Student: Which surface of this MADS-box domain-containing protein from Eucalyptus grandis does the binder cover? Here are the sequences.

Target: MGRGKIVIRRIDNTTSRQVTFSKRRNGLLKKARELAILCDAEVGVVIFSSTGKLYDFASSSMSKVIERYDKLKEETDQSASPMAELKVLSTLPIF

Starting minibinder: PKKKKKKKFILRIYVFFYNGGGNSFLFVDGIFGNDDKEYIKKYLKKLAKFSSKAYKMLSELVEKIFELADDADDDDELTVTILIIIKKN

Computed backbone of the complex, before any changes:
Amino acid sequence: MGRGKIVIRRIDNTTSRQVTFSKRRNGLLKKARELAILCDAEVGVVIFSSTGKLYDFASSSMSKVIERYDKLKEETDQSASPMAELKVLSTLPIF
Amino acid sequence: PKKKKKKKFILRIYVFFYNGGGNSFLFVDGIFGNDDKEYIKKYLKKLAKFSSKAYKMLSELVEKIFELADDADDDDELTVTILIIIKKN
């Protein structure tokens, strides 16, 4: 048999919305994994939900992805003439 | 009178794209909300000249992020942070 009983929460509309949200979250993380593989990309995703928890995905490890991003951003900031036109700057940290 | 607001949603996107031989950098680094989906996709379209595959997949990822935000509870405060580093082959 199994171990002890499993706590099952019965929640009306909130549980149904949470199941739909979880399905969409998993689909998002799957797409991020596909991007990492198919584009040979380093990917990090962090999702905060006030009704849920922290969810994350990293193609290698989150700390390594962040370190590499910070290093590349620093090198780009030292460049006198960036080649790319698409640039939106943020003053907020990644975390 | 009460203020009515959309669901609280913050998207933080950090994308670096570089060409290993050309020292080309293309990136998006910004904070976005509910009304910014088309603005983000417009910026990502510039990536298509470097990699149409990366643009297509990033555009699809953005669609899924906004779908997730639409399905969040009305009282939910959702923050999504995405960090992407792509090397062109």

Tutor: The binder's second helix lies along the target helix running from R17 to C39. Its third strand pairs with target strand E42 to F48, and its sheet also meets Y69 and L72 on another target helix. Every structure and outcome here is computed, not measured. Mutations are always in the binder, and each trial is compared with the baseline, the best design so far.

Student: What do F27R and T79Q do to the starting design?

Tutor: They bring a predicted gain and enter the baseline. Binder F27 only grazed the target's tail, whereas R27 forms a backbone hydrogen bond with target V88. Q79 keeps threonine's backbone pairing with target F48 and also packs against it. Either could be responsible, and the pair comes out ahead despite lost hydrogen bonds to target R17 and S49.

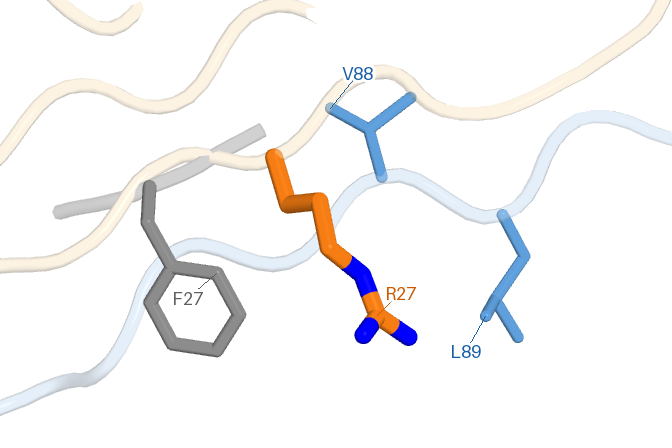
F27R near target V88 and L89, with the old side chain gray and laid onto the new pose, the new one orange and the target blue. These views use one predicted model apiece and draw its polar contacts as dashes; the text counts only contacts that most of the models share.

Student: What about Y14S, Y43K, E67D and I82V?

Tutor: The prediction is about level, so the baseline stays. S14 still touches target Y69, and V82 still touches V45. K43 trades contacts with target K87 and V88 for L86, while D67 gains a backbone hydrogen bond to R24. The smaller side chains seem adequate.

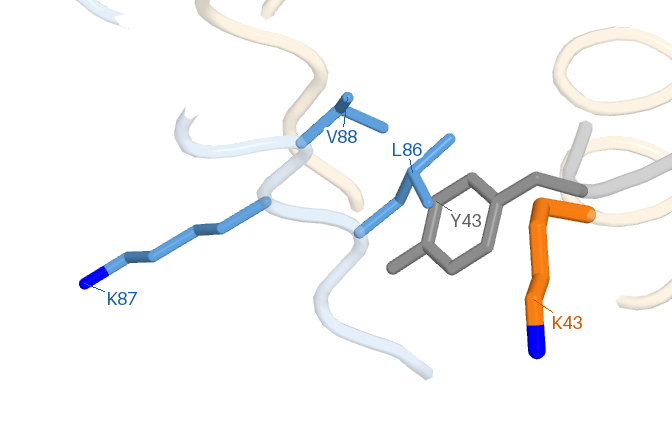
Y43K beside target L86, K87 and V88.

Student: And Y39K with K64R?

Tutor: There is no real change in silico, and neither is kept. Position 39 has no lasting target contact either way. R64 rests on target L28 as lysine did, plausibly because both offer a long aliphatic stem.

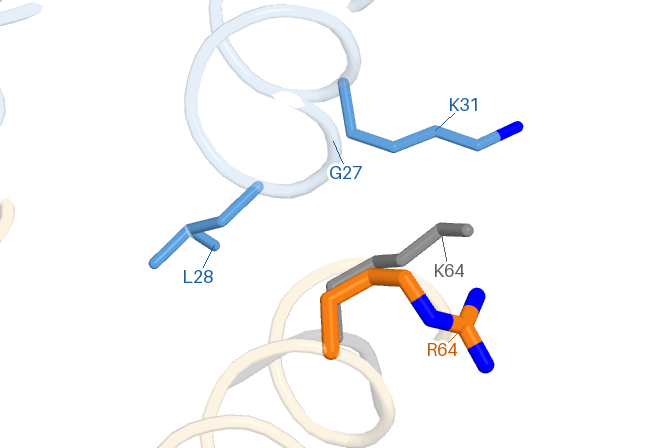
K64R with target G27, L28 and K31.

Student: How do F16N and D71S fare?

Tutor: They roughly match the baseline computationally, without replacing it. N16 retains target L72 but loses Y69 and K73. S71 gives up the salt bridge to target R24 and gains a backbone hydrogen bond to R17. Binder D70 now pairs with R24, which may compensate.

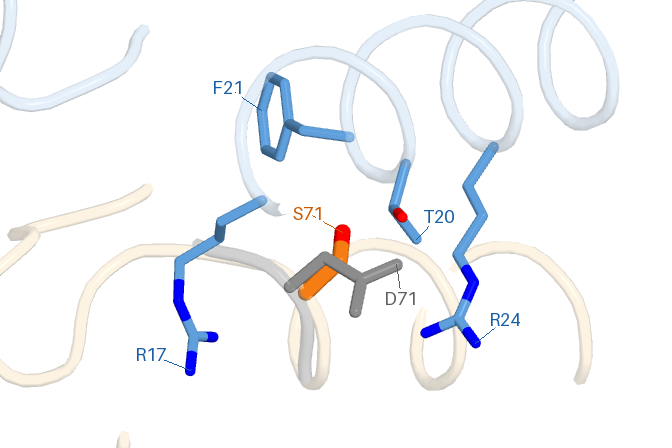
D71S among target R17, T20, F21 and R24.

Student: What happens with N23P and F25L?

Tutor: The modelled interface holds steady, and the baseline is unchanged. P23 packs on target L72, which asparagine only brushed. F25 lay against target E85 and paired with the L86 backbone; L25 packs on L86 instead. Elsewhere, binder K87 gains a salt bridge and backbone pairing with target D40.

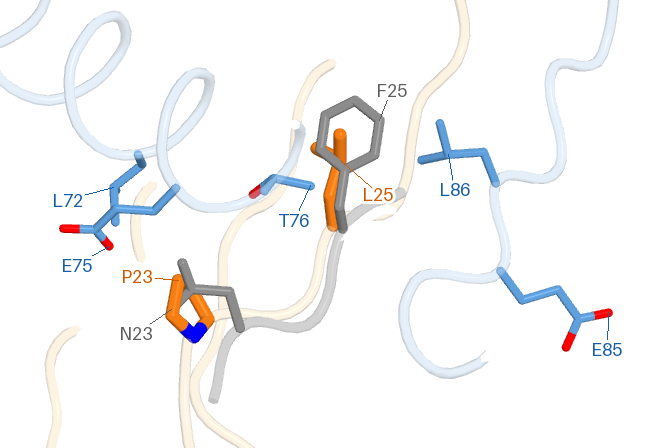
N23P and F25L with target L72, E75, T76, E85 and L86.

Student: What about F25P with I31T?

Tutor: That pair underperforms in silico and is dropped. P25 loses the contacts with target E85 and L86. Proline lacks an amide hydrogen and fits strands poorly, making it the likelier cause. Position 31 has no stable target contact before or after, though threonine could affect the binder's fold.

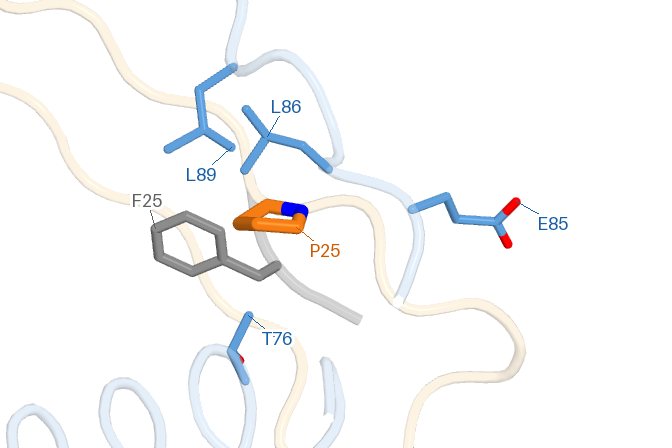
F25P near target T76, E85, L86 and L89.

Student: And Y14W, F25L, R27Y and L61R together?

Tutor: They give a large predicted loss and are discarded. W14 adds target K73, L25 moves to T76, and Y27 trades the V88 backbone bond for packing on L86 and K87. L61 nestled against target L28, K31 and A32; arginine retains only K31 of these and reaches E34 for a salt bridge. Binder E60 also loses its bridge to K31. Putting charge into that nonpolar seat may be costly, but it is not isolated here.

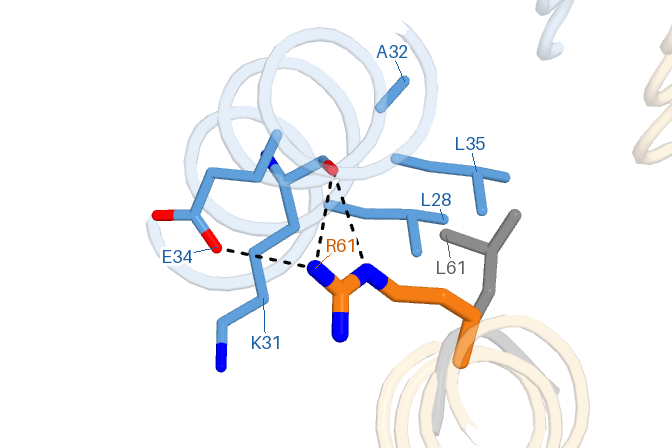
L61R amid target L28, K31, A32, E34 and L35.

Student: What comes of D71E, D74V, L78F and I82D?

Tutor: The modelled interface deteriorates sharply, so they are rejected. E71 preserves aspartate's contacts, and V74 stays clear of the target. F78 loses leucine's packing on target F21. D82 puts a carboxylate against nonpolar target V45, where valine was tolerated, so it is a reasonable suspect despite a backbone bond to V46. The pose shifts, and binder Q79 unpairs from target F48.

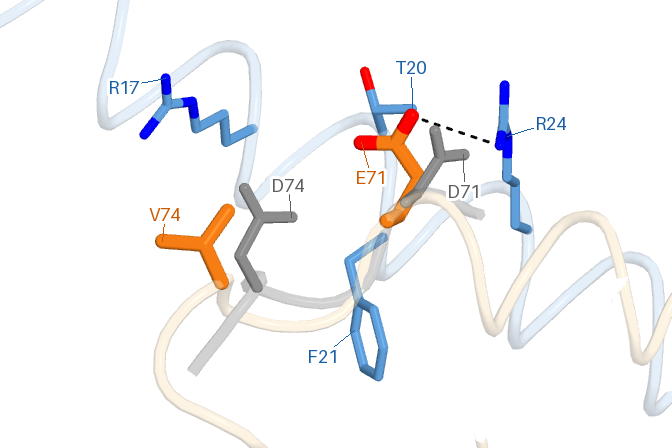
D71E and D74V with target R17, T20, F21 and R24.

Student: How about F16Y, M57Q, E67D and L68I?

Tutor: These are computed to be about neutral and are not adopted. Y16 keeps phenylalanine's partners, and D67 again bonds to target R24. Q57 keeps methionine's packing on target L35 and L38 and hydrogen-bonds to K31. I68 holds target F21 and R24 while losing R25 and I47, so a similar hydrophobe apparently suffices.

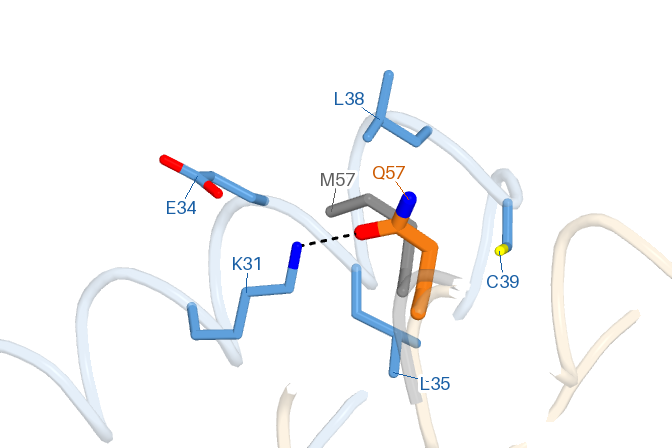
M57Q alongside target K31, E34, L35, L38 and C39.

Student: What do K8E and L68K do?

Tutor: They are predicted to destabilize the complex, and the baseline stands. Position 8 loses only a glancing contact with target P93. K68 abandons leucine's site among target F21, R24, R25 and I47, and binder D71 loses its R24 salt bridge. Lysine probably suits neither the hydrophobic floor nor the flanking arginines.

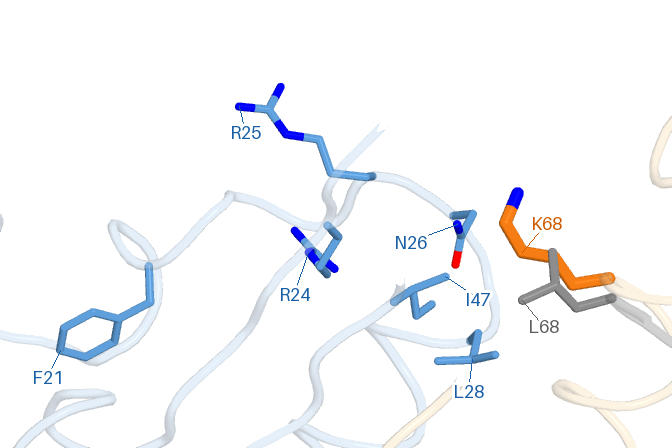
L68K with target F21, R24, R25, N26, L28 and I47.

Student: And Y14A with D71S?

Tutor: Neither gain nor loss is predicted, so they are set aside. Even alanine still touches target Y69. S71 packs on target F21 and R24, and binder D70 again takes over the salt bridge. That suggests the acid can come from either position.

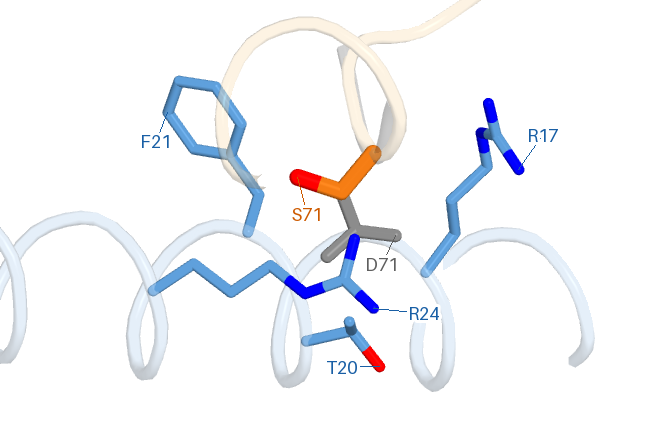
D71S next to target R17, T20, F21 and R24.

Student: What about F25A, D29Y, D36P and L58M?

Tutor: The set is computed to be unfavorable and is dropped. A25 loses target E85 and L86, and the pose shifts. M58 packs more fully on target L35, while Y29 and P36 find no lasting partner. Position 25 may need bulk, though proline in the binder's first helix could also contribute.

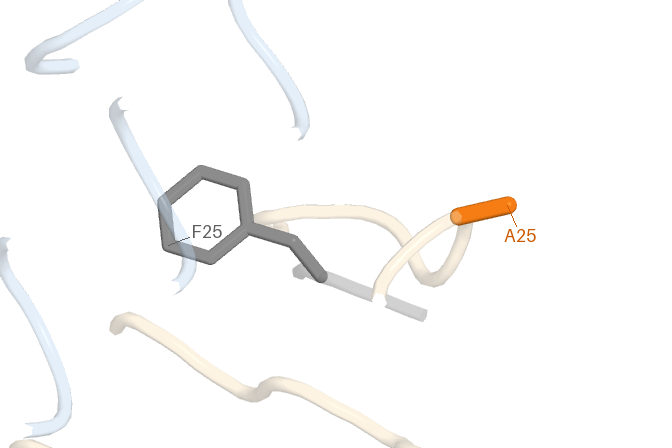
F25A, with the old binder laid onto the new pose and no target residue close enough to draw.

Student: How do I31V, K53S, L61H and L68A turn out?

Tutor: They underperform badly in silico and are not retained. V31 merely skims target P93. S53 loses lysine's hydrogen bond to the target L38 backbone, and A68 no longer reaches R25 or I47. H61 keeps leucine's neighbors and bonds to the target L28 backbone, but is more polar. The helix plausibly fits less well at several points.

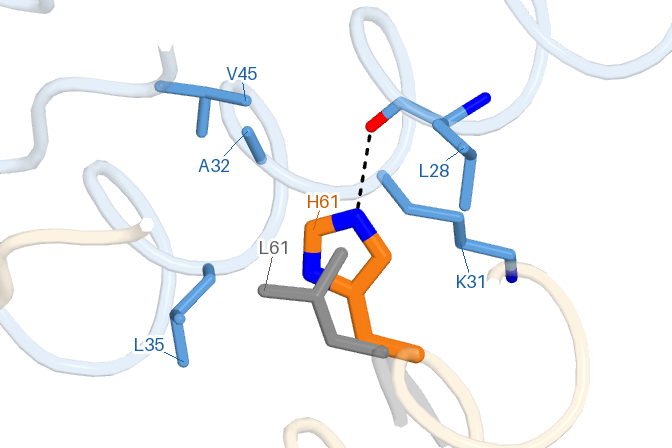
H61 from the L61H mutation, among target L28, K31, A32, L35 and V45.

Student: And K7Q, G22L, K53A and L61K?

Tutor: The predicted loss is large, leaving the baseline in place. Q7 removes a positive charge near target R17, and L22 gains packing on L72, E75 and T76. However, A53 loses target L38, K61 brings charge beside target K31, binder E60 loses its salt bridge, and the pose shifts. Each polar replacement of L61 accompanies a steep decline, although always alongside other mutations.

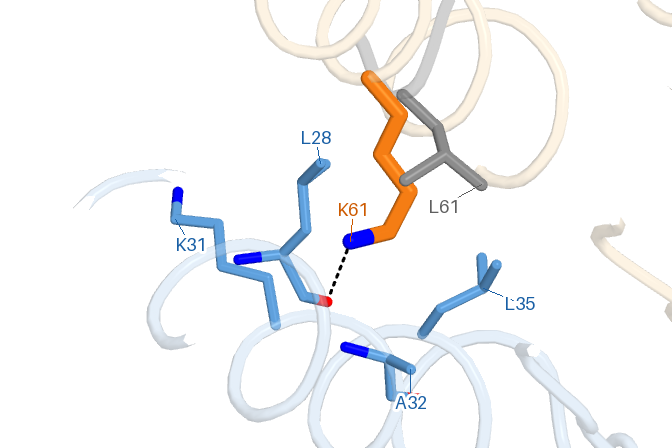
L61K against target L28, K31, A32 and L35.

Student: What do D29V and D73Y do?

Tutor: The computed result scarcely moves, and neither is carried forward. V29 pairs with the target L89 backbone. Y73 packs on target T14, R17 and T51, whereas aspartate only grazed R17. The contacts don't explain why these additions bring no benefit.

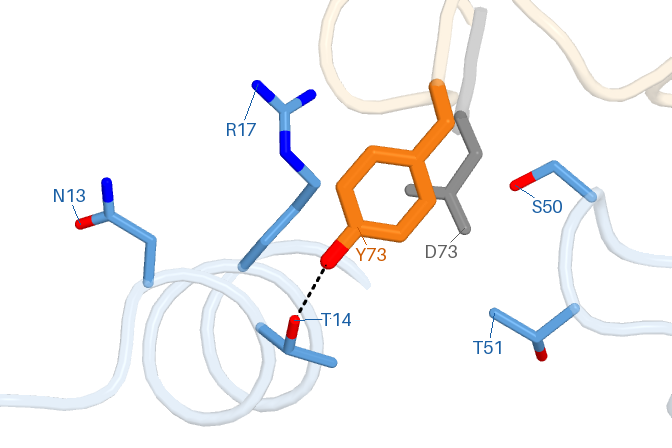
D73Y near target N13, T14, R17, S50 and T51.

Student: What about F16Y, G30S, F32R and I84D?

Tutor: They are predicted to destabilize the complex severely and are rejected. D84 loses isoleucine's packing on target L35, the pose shifts, and binder I82 leaves target V45. Y16 retains only target L72. Charge in the pairing strand is a likely culprit, although S30 and R32, both away from the target, might disturb the fold.

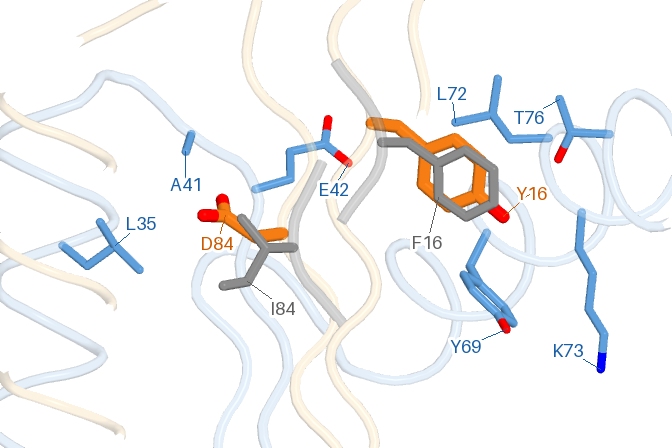
I84D and F16Y with target L35, A41, E42, Y69, L72, K73 and T76.

Student: And I10K, F16V, N23P and D29E?

Tutor: The modelled interface improves, and they join the baseline. K10 makes no lasting contact, while P23 and E29 only brush target T76 and L89. V16 keeps target Y69 but releases L72 and K73, and binder F25 now packs on those residues and T76. The smaller valine may make room for that ring, but no mutation can be credited individually.

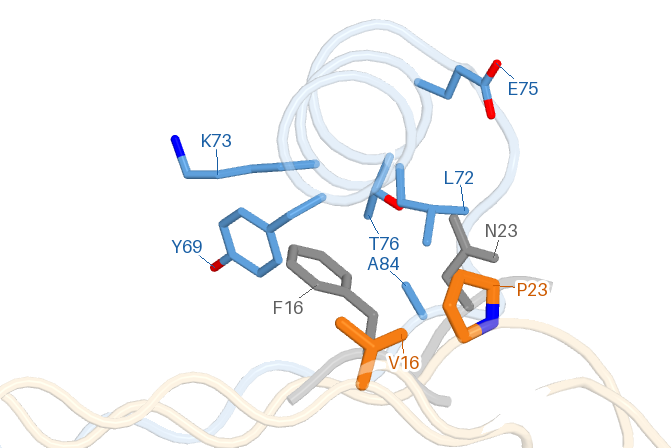
F16V and N23P beside target Y69, L72, K73, E75, T76 and A84.

Student: Which design is best overall?

Tutor: The one carrying I10K, F16V, N23P, F27R, D29E and T79Q. It outperforms the start in silico, with a confidently predicted interface.

Its sequence is: PKKKKKKKFKLRIYVVFYNGGGPSFLRVEGIFGNDDKEYIKKYLKKLAKFSSKAYKMLSELVEKIFELADDADDDDELQVTILIIIKKN

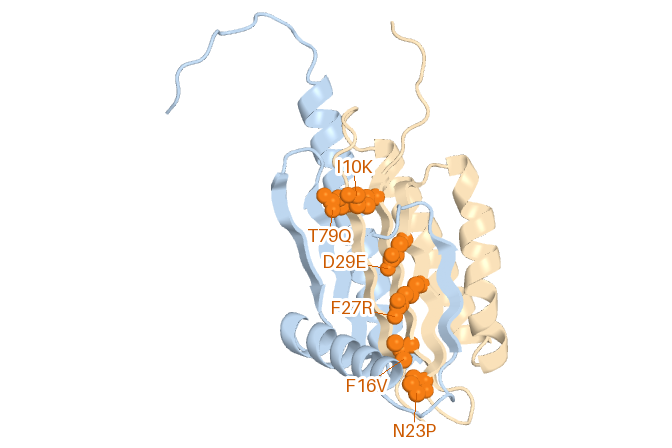
The whole final complex, with the target pale blue, the binder pale orange and side chains that differ from the start as orange spheres.

Student: So what does this target want from a binder?

Tutor: The predictions favor a helix with nonpolar anchors: leucine at binder position 61 against target L28 and A32, and leucine or isoleucine at 68 against F21. Around them, binder K53 reaches the target L38 backbone, E60 pairs with K31, and an acid at 70 or 71 meets R24.

They also favor an intact strand from binder Q79 to I85, paired with target E42 to F48, with hydrophobic side chains at 82 and 84 facing V45 and L35. A bulky hydrophobe at binder position 25 covers target Y69 to T76, while positions 14 and 16 accept smaller residues.

Since the mutations came in groups, the warnings are inferences: avoid polar residues at 61, lysine or alanine at 68, aspartate at 82 or 84, proline or alanine at 25, and shortening K53.